# Editing a nanobody against archaeal translation initiation factor 1A

The nanobody described here covers two neighbouring features of translation initiation factor 1A from Nanoarchaeales: a stretch of β-sheet near the N-terminus, and the end of a C-terminal helix with the loop that follows it. All structures and binding outcomes below come from computation, not measurement.

Target sequence: MKLKIVTVKIGDERVELAIPEEDEVIGIVEQALGWAHYRVKCFDGVERICRVPRPRRWTKDKFRFNVAEGNYVLVKPWPNSKDKGDIIYKYDRKQVEALKKLGYLEEEF

Starting nanobody: QVQLQESGGGLVQAGGSLRLSCVASGRISSSTLMVWFRQAPGKERKFVAAIRGEVEAYAESVKGRFTISRDNAKNTVHLQMNSLKPEDTAVYYCHSGRSMTDLDYWGKGTQVTVSS

A model of the two together, with the target as the first chain:
Amino acid sequence: MKLKIVTVKIGDERVELAIPEEDEVIGIVEQALGWAHYRVKCFDGVERICRVPRPRRWTKDKFRFNVAEGNYVLVKPWPNSKDKGDIIYKYDRKQVEALKKLGYLEEEF
Amino acid sequence: QVQLQESGGGLVQAGGSLRLSCVASGRISSSTLMVWFRQAPGKERKFVAAIRGEVEAYAESVKGRFTISRDNAKNTVHLQMNSLKPEDTAVYYCHSGRSMTDLDYWGKGTQVTVSS
Repeated sequence: MKLKIVTVKIGDERVELAIPEEDEVIGIVEQALGWAHYRVKCFDGVERICRVPRPRRWTKDKFRFNVAEGNYVLVKPWPNSKDKGDIIYKYDRKQVEALKKLGYLEEEF
Repeated sequence: QVQLQESGGGLVQAGGSLRLSCVASGRISSSTLMVWFRQAPGKERKFVAAIRGEVEAYAESVKGRFTISRDNAKNTVHLQMNSLKPEDTAVYYCHSGRSMTDLDYWGKGTQVTVSS
């Protein structure tokens, strides 16, 4: 699984963040369900039950995946289950601002 | 409503430079998102760079080598490509729209070939 990282320049500041591929979607975590599962309102209009996969919980990246309600996340939907997906990236506040400035977010909520 | 035409491609040796242009024939503003993608044969189209207002974004593979800029007086977006590598060989496409999920307009592309 390979993230597409971009560098966004905003004035003198630089922010690195993942952007969605064609089979990925951004969403907002609505509810933690336990056992690293979350209900996510995805911006394609689909509400999904999403998990944080084990490699992302137990590798060098795991310390960045404290997912909580209200977080923006990048979701990879499961190929054979449209209402399920994997959380593959979590956005911090600066990264969300960069997404907004590039027009990645439609503020539908 | 917006028609886009790319130009400036060609054949160049590795380490060389090219400057791509994308001319819009419709109304665009500084709030219009302009994006360069590239597609190598047999591969999916990949993001290269984007500009919206004063905000620029770059793929990791081109960061530090490519620079996107906009000339609003000429309705033109440029992609300055320096330190070119064979891996940069692709057809480069210019897109525009309201957001990355709403890119309504795109050009026919311009070929860039980087030889060893």

Numbering is sequential along each chain, without an antibody scheme, and every edit is on the binder. Initially, binder E56 and Y58 in CDR2 pair their backbones with target K9 and T7. Binder V55 and A57 rest between that strand and target L102, while CDR3 meets target G103 and Y104. In the framework, F47 lies against target V6 and I19, and K63 forms a salt bridge with target E16. Each variant is built from, and compared with, the best design so far.

## V55Y

Predicted binding with V55Y worsens sharply. The CDR2 valine sits against target I10, K101 and L102, whereas the tyrosine variant cannot be placed reliably. A large aromatic ring probably overfills this space between strand and helix. Valine stays.

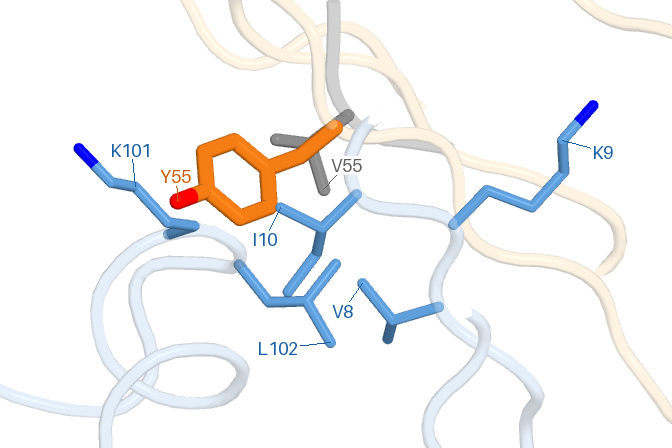
V55Y with target V8, K9, I10, K101 and L102, showing the old side chain in gray, the new in orange and target residues in blue. In every panel, a dashed line is a polar contact in that particular model; a bond that most other predictions lack is treated as absent in the text.

## L33F and S99Q

In silico, L33F with S99Q should lower affinity. In CDR1, phenylalanine presses on target L102, which leucine only grazed, but the CDR3 glutamine draws away from target G103. Binder A57 also loses its contact with target L102, although E56 settles against target K9. Either larger side chain could be disturbing the fit, and neither is kept.

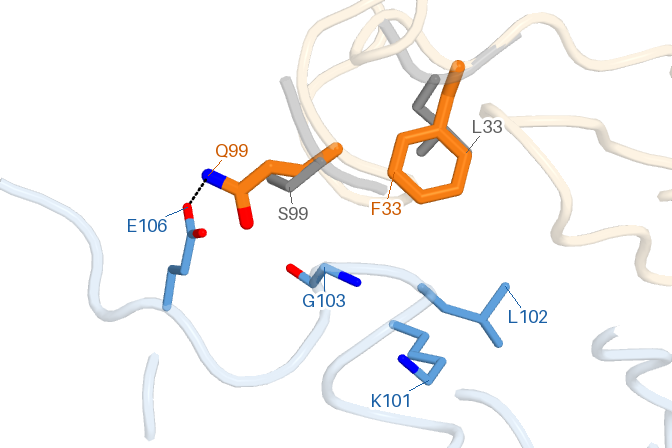
L33F and S99Q with target K101, L102, G103 and E106.

## E56Y and Y58D

When E56Y and Y58D are applied, modelled binding weakens. Both original residues form backbone hydrogen bonds with the target strand, at K9 and T7, and the variant has no dependable binding geometry. Aspartate is a poor strand former and may undermine this pairing, though the two edits cannot be separated. Both are dropped.

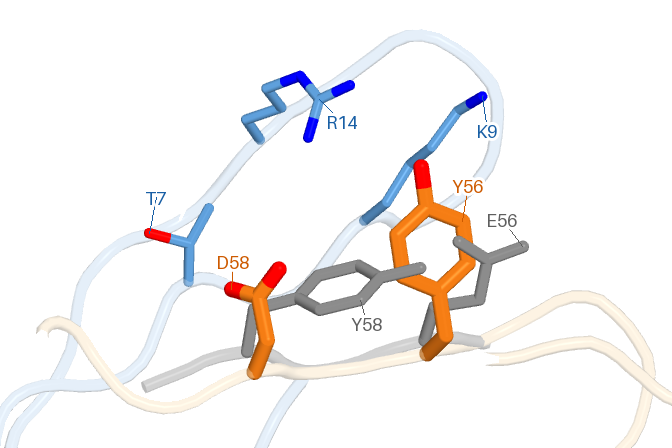
E56Y and Y58D with target T7, K9 and R14.

## E56Q and S99D

The variant carrying E56Q and S99D is predicted to associate less readily. Binder Q56 retains the backbone bond to target K9, D99 still lies against target G103, and R52 gains a hydrogen bond to the backbone of target K100. These contacts do not explain the decline. The starting design remains the best so far.

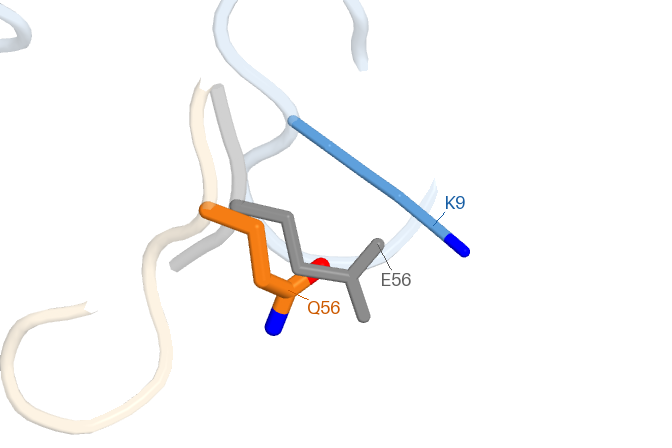
E56Q beside target K9.

## V55E

Computed binding with V55E worsens greatly. Valine's fit against target I10, K101 and L102 gives way to an uncertain pose. Burying a carboxylate beside isoleucine and leucine is probably costly, even with a lysine nearby. Together with the tyrosine result, this suggests that the site needs a compact nonpolar side chain, and valine is retained.

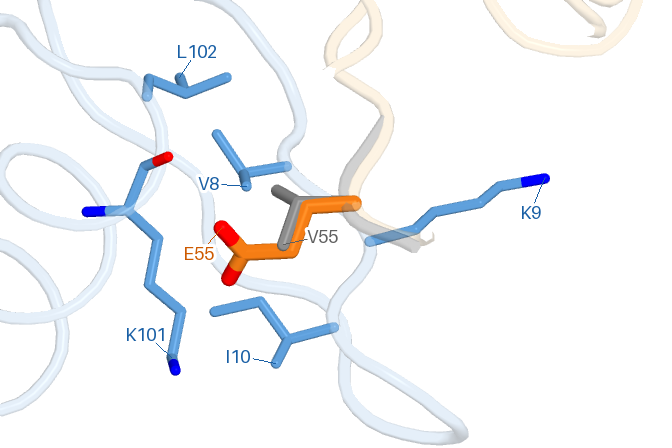
V55E laid onto the earlier design's pose, with target V8, K9, I10, K101 and L102.

## S99G

In silico, S99G should raise affinity. Serine rested on target G103, while glycine only brushes target L102 and G103. The gains appear next door: binder M100 now lies against target L102 and bonds to it backbone to backbone, and binder T101 forms a backbone bond with target G103. Glycine's flexibility plausibly lets CDR3 align with the end of the helix. This variant becomes the best design so far.

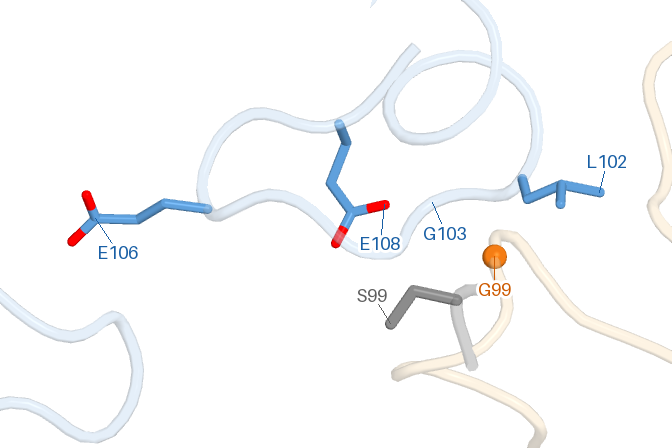
S99G with target L102, G103, E106 and E108.

## R52E and T101M

When R52E and T101M are applied, binding is expected to weaken severely. Binder R52, in CDR2, donated a hydrogen bond to the backbone of target K101, while binder T101 bonded to target G103 and leaned on target Y104. No reliable pose emerges afterwards. Neither new side chain can donate a hydrogen bond, which may contribute, and the pair is discarded.

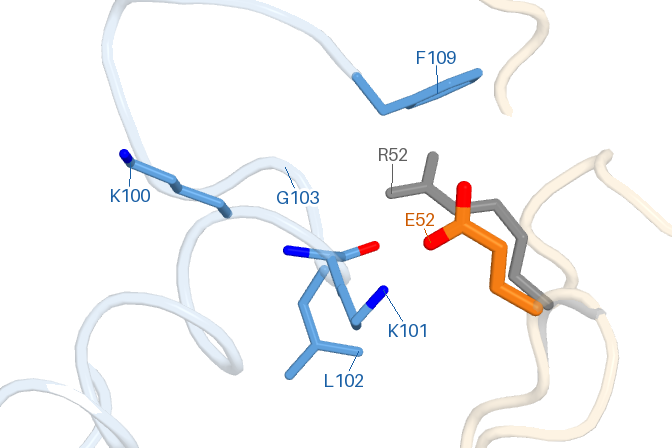
R52E laid onto the earlier design's pose, with target K100, K101, L102, G103 and F109.

## R52T and D102N

The variant with R52T and D102N is predicted to associate more readily. Threonine gives up arginine's hydrogen bond and scarcely reaches target K101. In CDR3, binder D102 had no stable partner, whereas asparagine lightly touches target E106. Removing a negative charge near that glutamate may relieve repulsion, although this variant alone cannot assign the credit. Both edits are carried forward.

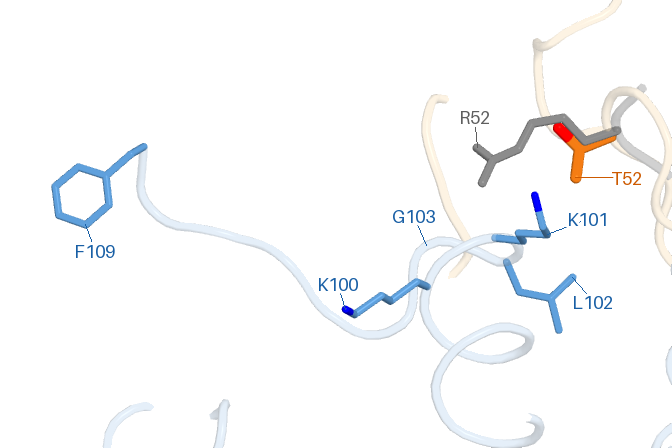
R52T with target K100, K101, L102, G103 and F109.

## T52R and E54D

Predicted binding with T52R and E54D holds roughly steady. Arginine recovers its bond to the backbone of target K101, and binder N102 gains a hydrogen bond to target E106. However, shortening E54 in CDR2 is accompanied by loss of its salt bridge to target K101, leaving faint contacts with target K9, I10 and G11. Binder E56 also stops leaning on target K9. Gains and losses may cancel, and neither edit is adopted.

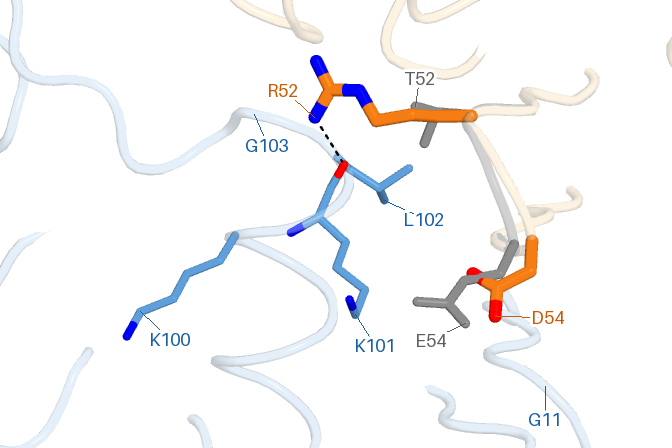
T52R and E54D with target G11, K100, K101, L102 and G103.

## T52R

In silico, T52R alone should leave affinity about the same. Where threonine hardly met target K101, arginine bonds to its backbone and forms a salt bridge with target E106. Such polar contacts may only just repay the cost of shedding water. The tie also points to D102N as the likely source of the earlier gain. The best design so far keeps threonine.

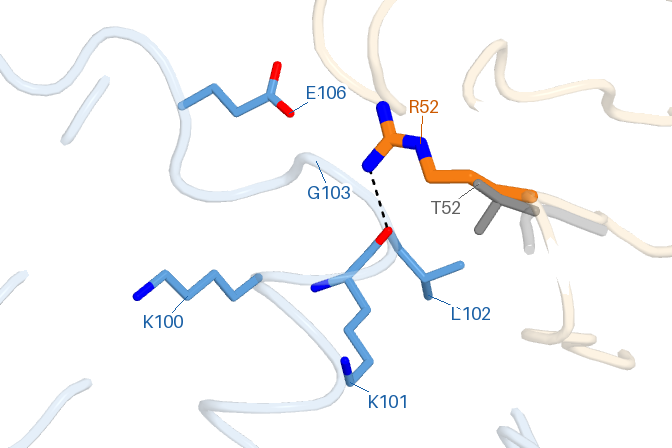
T52R with target K100, K101, L102, G103 and E106.

## A50K

When A50K is applied, modelled binding weakens drastically. Alanine, at the start of CDR2, only skims target L102, and the lysine variant finds no trustworthy placement. A light contact need not mean spare room: a long, charged side chain probably fits poorly beside this leucine. Alanine stays.

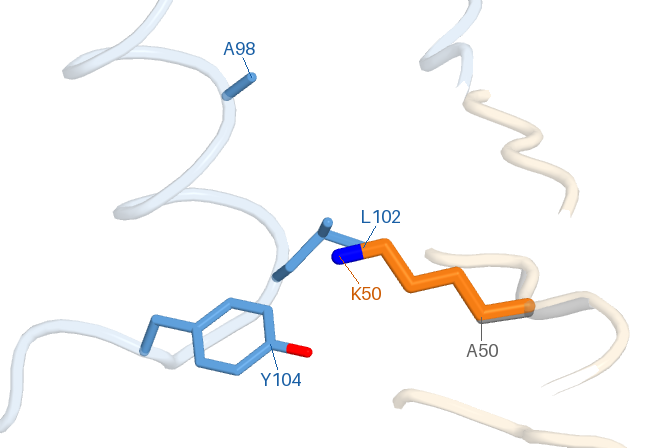
A50K laid onto the earlier design's pose, with target A98, L102 and Y104.

## Y58Q and G99S

The variant with Y58Q and G99S is predicted to associate far less readily. Binder Q58 preserves the backbone bond with target T7, but binder K63 no longer rests on that threonine. Serine returns to target G103, and binder V55 gains contact with target V8. Undoing the helpful glycine probably accounts for some of the decline, and losing the aromatic ring may add to it. Neither edit is kept.

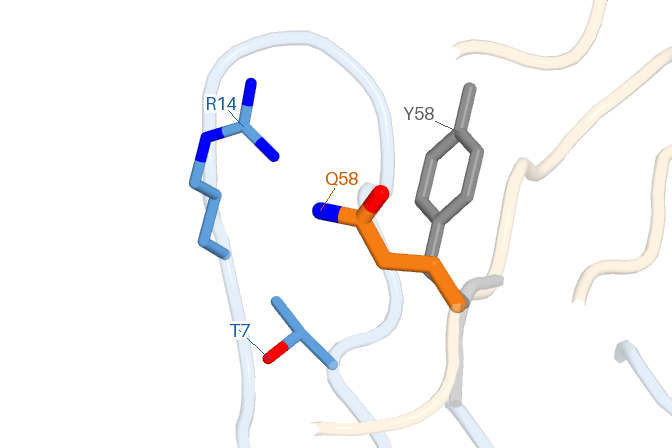
Y58Q with target T7 and R14.

## L33I and T52R

In silico, L33I with T52R should raise affinity. Isoleucine sits against target L102, which leucine only grazed, and arginine again engages the backbone of target K101 and the charge of target E106. Binder E44 is no longer close to the like-charged target E22, while binder E60 loses a backbone bond to target I5. Since T52R alone made little difference, the β-branched isoleucine probably drives the gain, possibly with help from arginine. Both edits enter the best design so far.

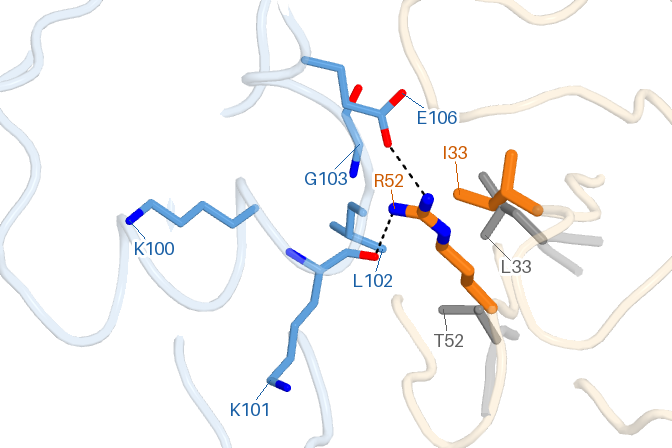
L33I and T52R with target K100, K101, L102, G103 and E106.

## R52S and E54G

Computed binding with R52S and E54G worsens. Serine loses arginine's bonds to target K101 and E106, while glycine, like the glutamate before it, stays at the fringe of target K9 and G11. The lost bonds may matter, but threonine was tolerated at binder position 52 earlier, so a looser CDR2 turn is also a plausible cause. Both edits are set aside.

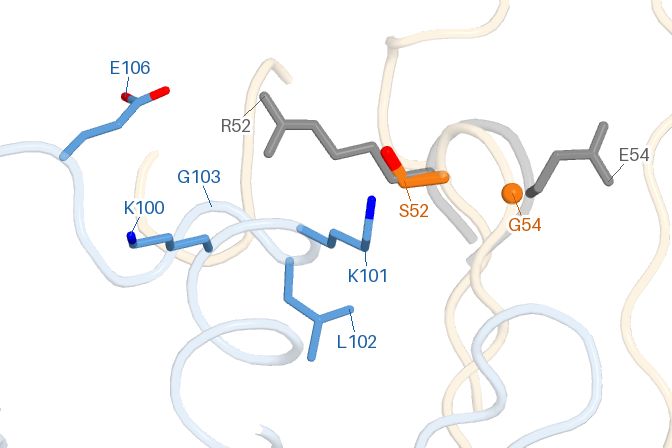
R52S and E54G with target K100, K101, L102, G103 and E106.

## R52L and Y58M

When R52L and Y58M are applied, binding is expected to weaken. Leucine cannot reproduce arginine's polar contacts and merely brushes target K101, while methionine keeps the backbone bond to target T7. Binder E60 regains its bond with target I5, but binder I33 and E56 lose their close fit against target L102 and K9, respectively. Either edit might loosen the surrounding interface, and neither is retained.

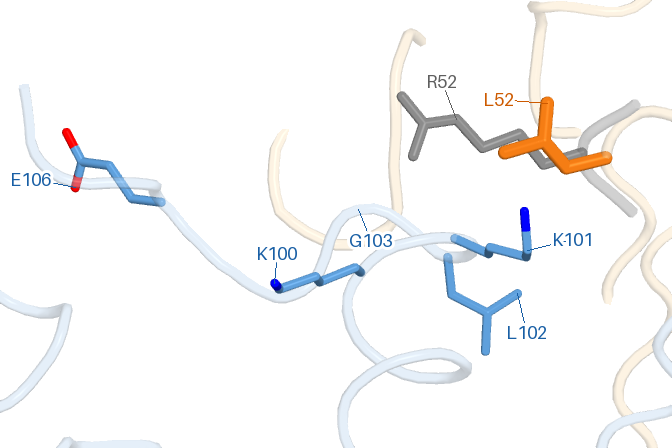
R52L with target K100, K101, L102, G103 and E106.

## E54D and R98E

The variant with E54D and R98E is predicted to associate about as readily as the best design so far. Before and after, binder position 54 only skims target K9 and G11, and position 98 in CDR3 only skims target E106. Their peripheral location may explain why even a charge reversal passes with little effect. The edits are not adopted.

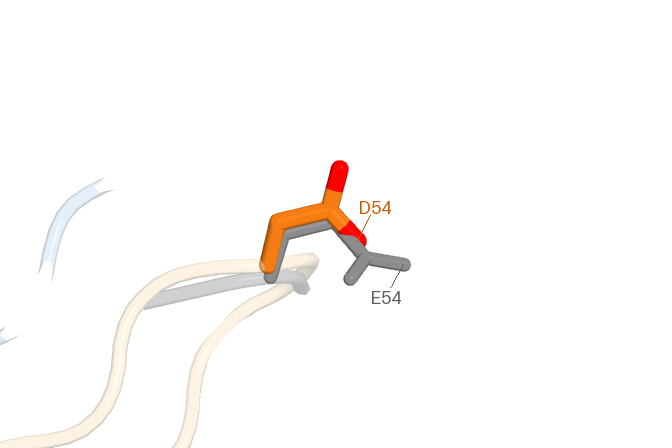
E54D, with no target residue near enough to be drawn.

## The final design and the target's preferences

The best design overall is the one produced by L33I and T52R. It differs from the start by L33I, S99G and D102N, with binder position 52 back at its original arginine. Its predicted binding is far better than that of the starting design, and the interface is modelled with moderate confidence.

Final nanobody: QVQLQESGGGLVQAGGSLRLSCVASGRISSSTIMVWFRQAPGKERKFVAAIRGEVEAYAESVKGRFTISRDNAKNTVHLQMNSLKPEDTAVYYCHSGRGMTNLDYWGKGTQVTVSS

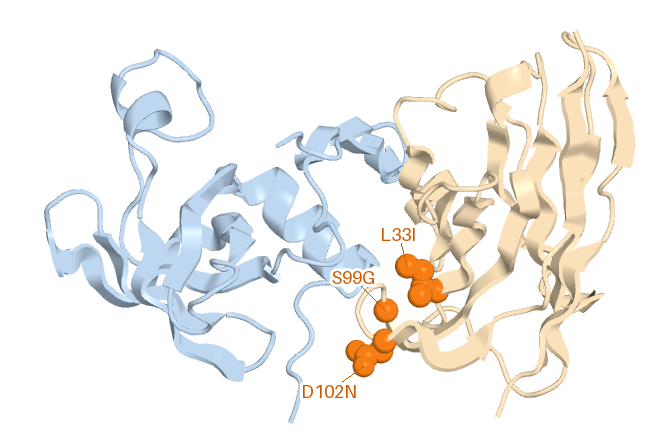
The whole final complex, with the target in pale blue, the binder in pale orange and side chains that differ from the start as orange spheres.

The predictions favor a binder that pairs its backbone with the target in two places. CDR2 runs along target T7 and K9 through E56 and Y58, and every variant replacing either fares worse, though always alongside another edit. CDR3 meets target L102, G103 and Y104 through binder M100 and T101, helped by glycine at position 99.

Between these regions, the predictions favor compact nonpolar side chains around target V8, I10 and L102: isoleucine at binder position 33, valine at 55, and alanine at 50 and 57. Framework F47 and K63 supply an aromatic contact and a salt bridge, although neither is tested by an edit. Near target E106, neutral asparagine appears preferable to aspartate at binder position 102. Arginine suits binder position 52, but threonine does about as well in direct comparison.

The clearest changes to avoid are a bulky ring or a negative charge at binder position 55, and a long, charged side chain at position 50. The pairs R52E with T101M and Y58Q with G99S also carry large predicted penalties.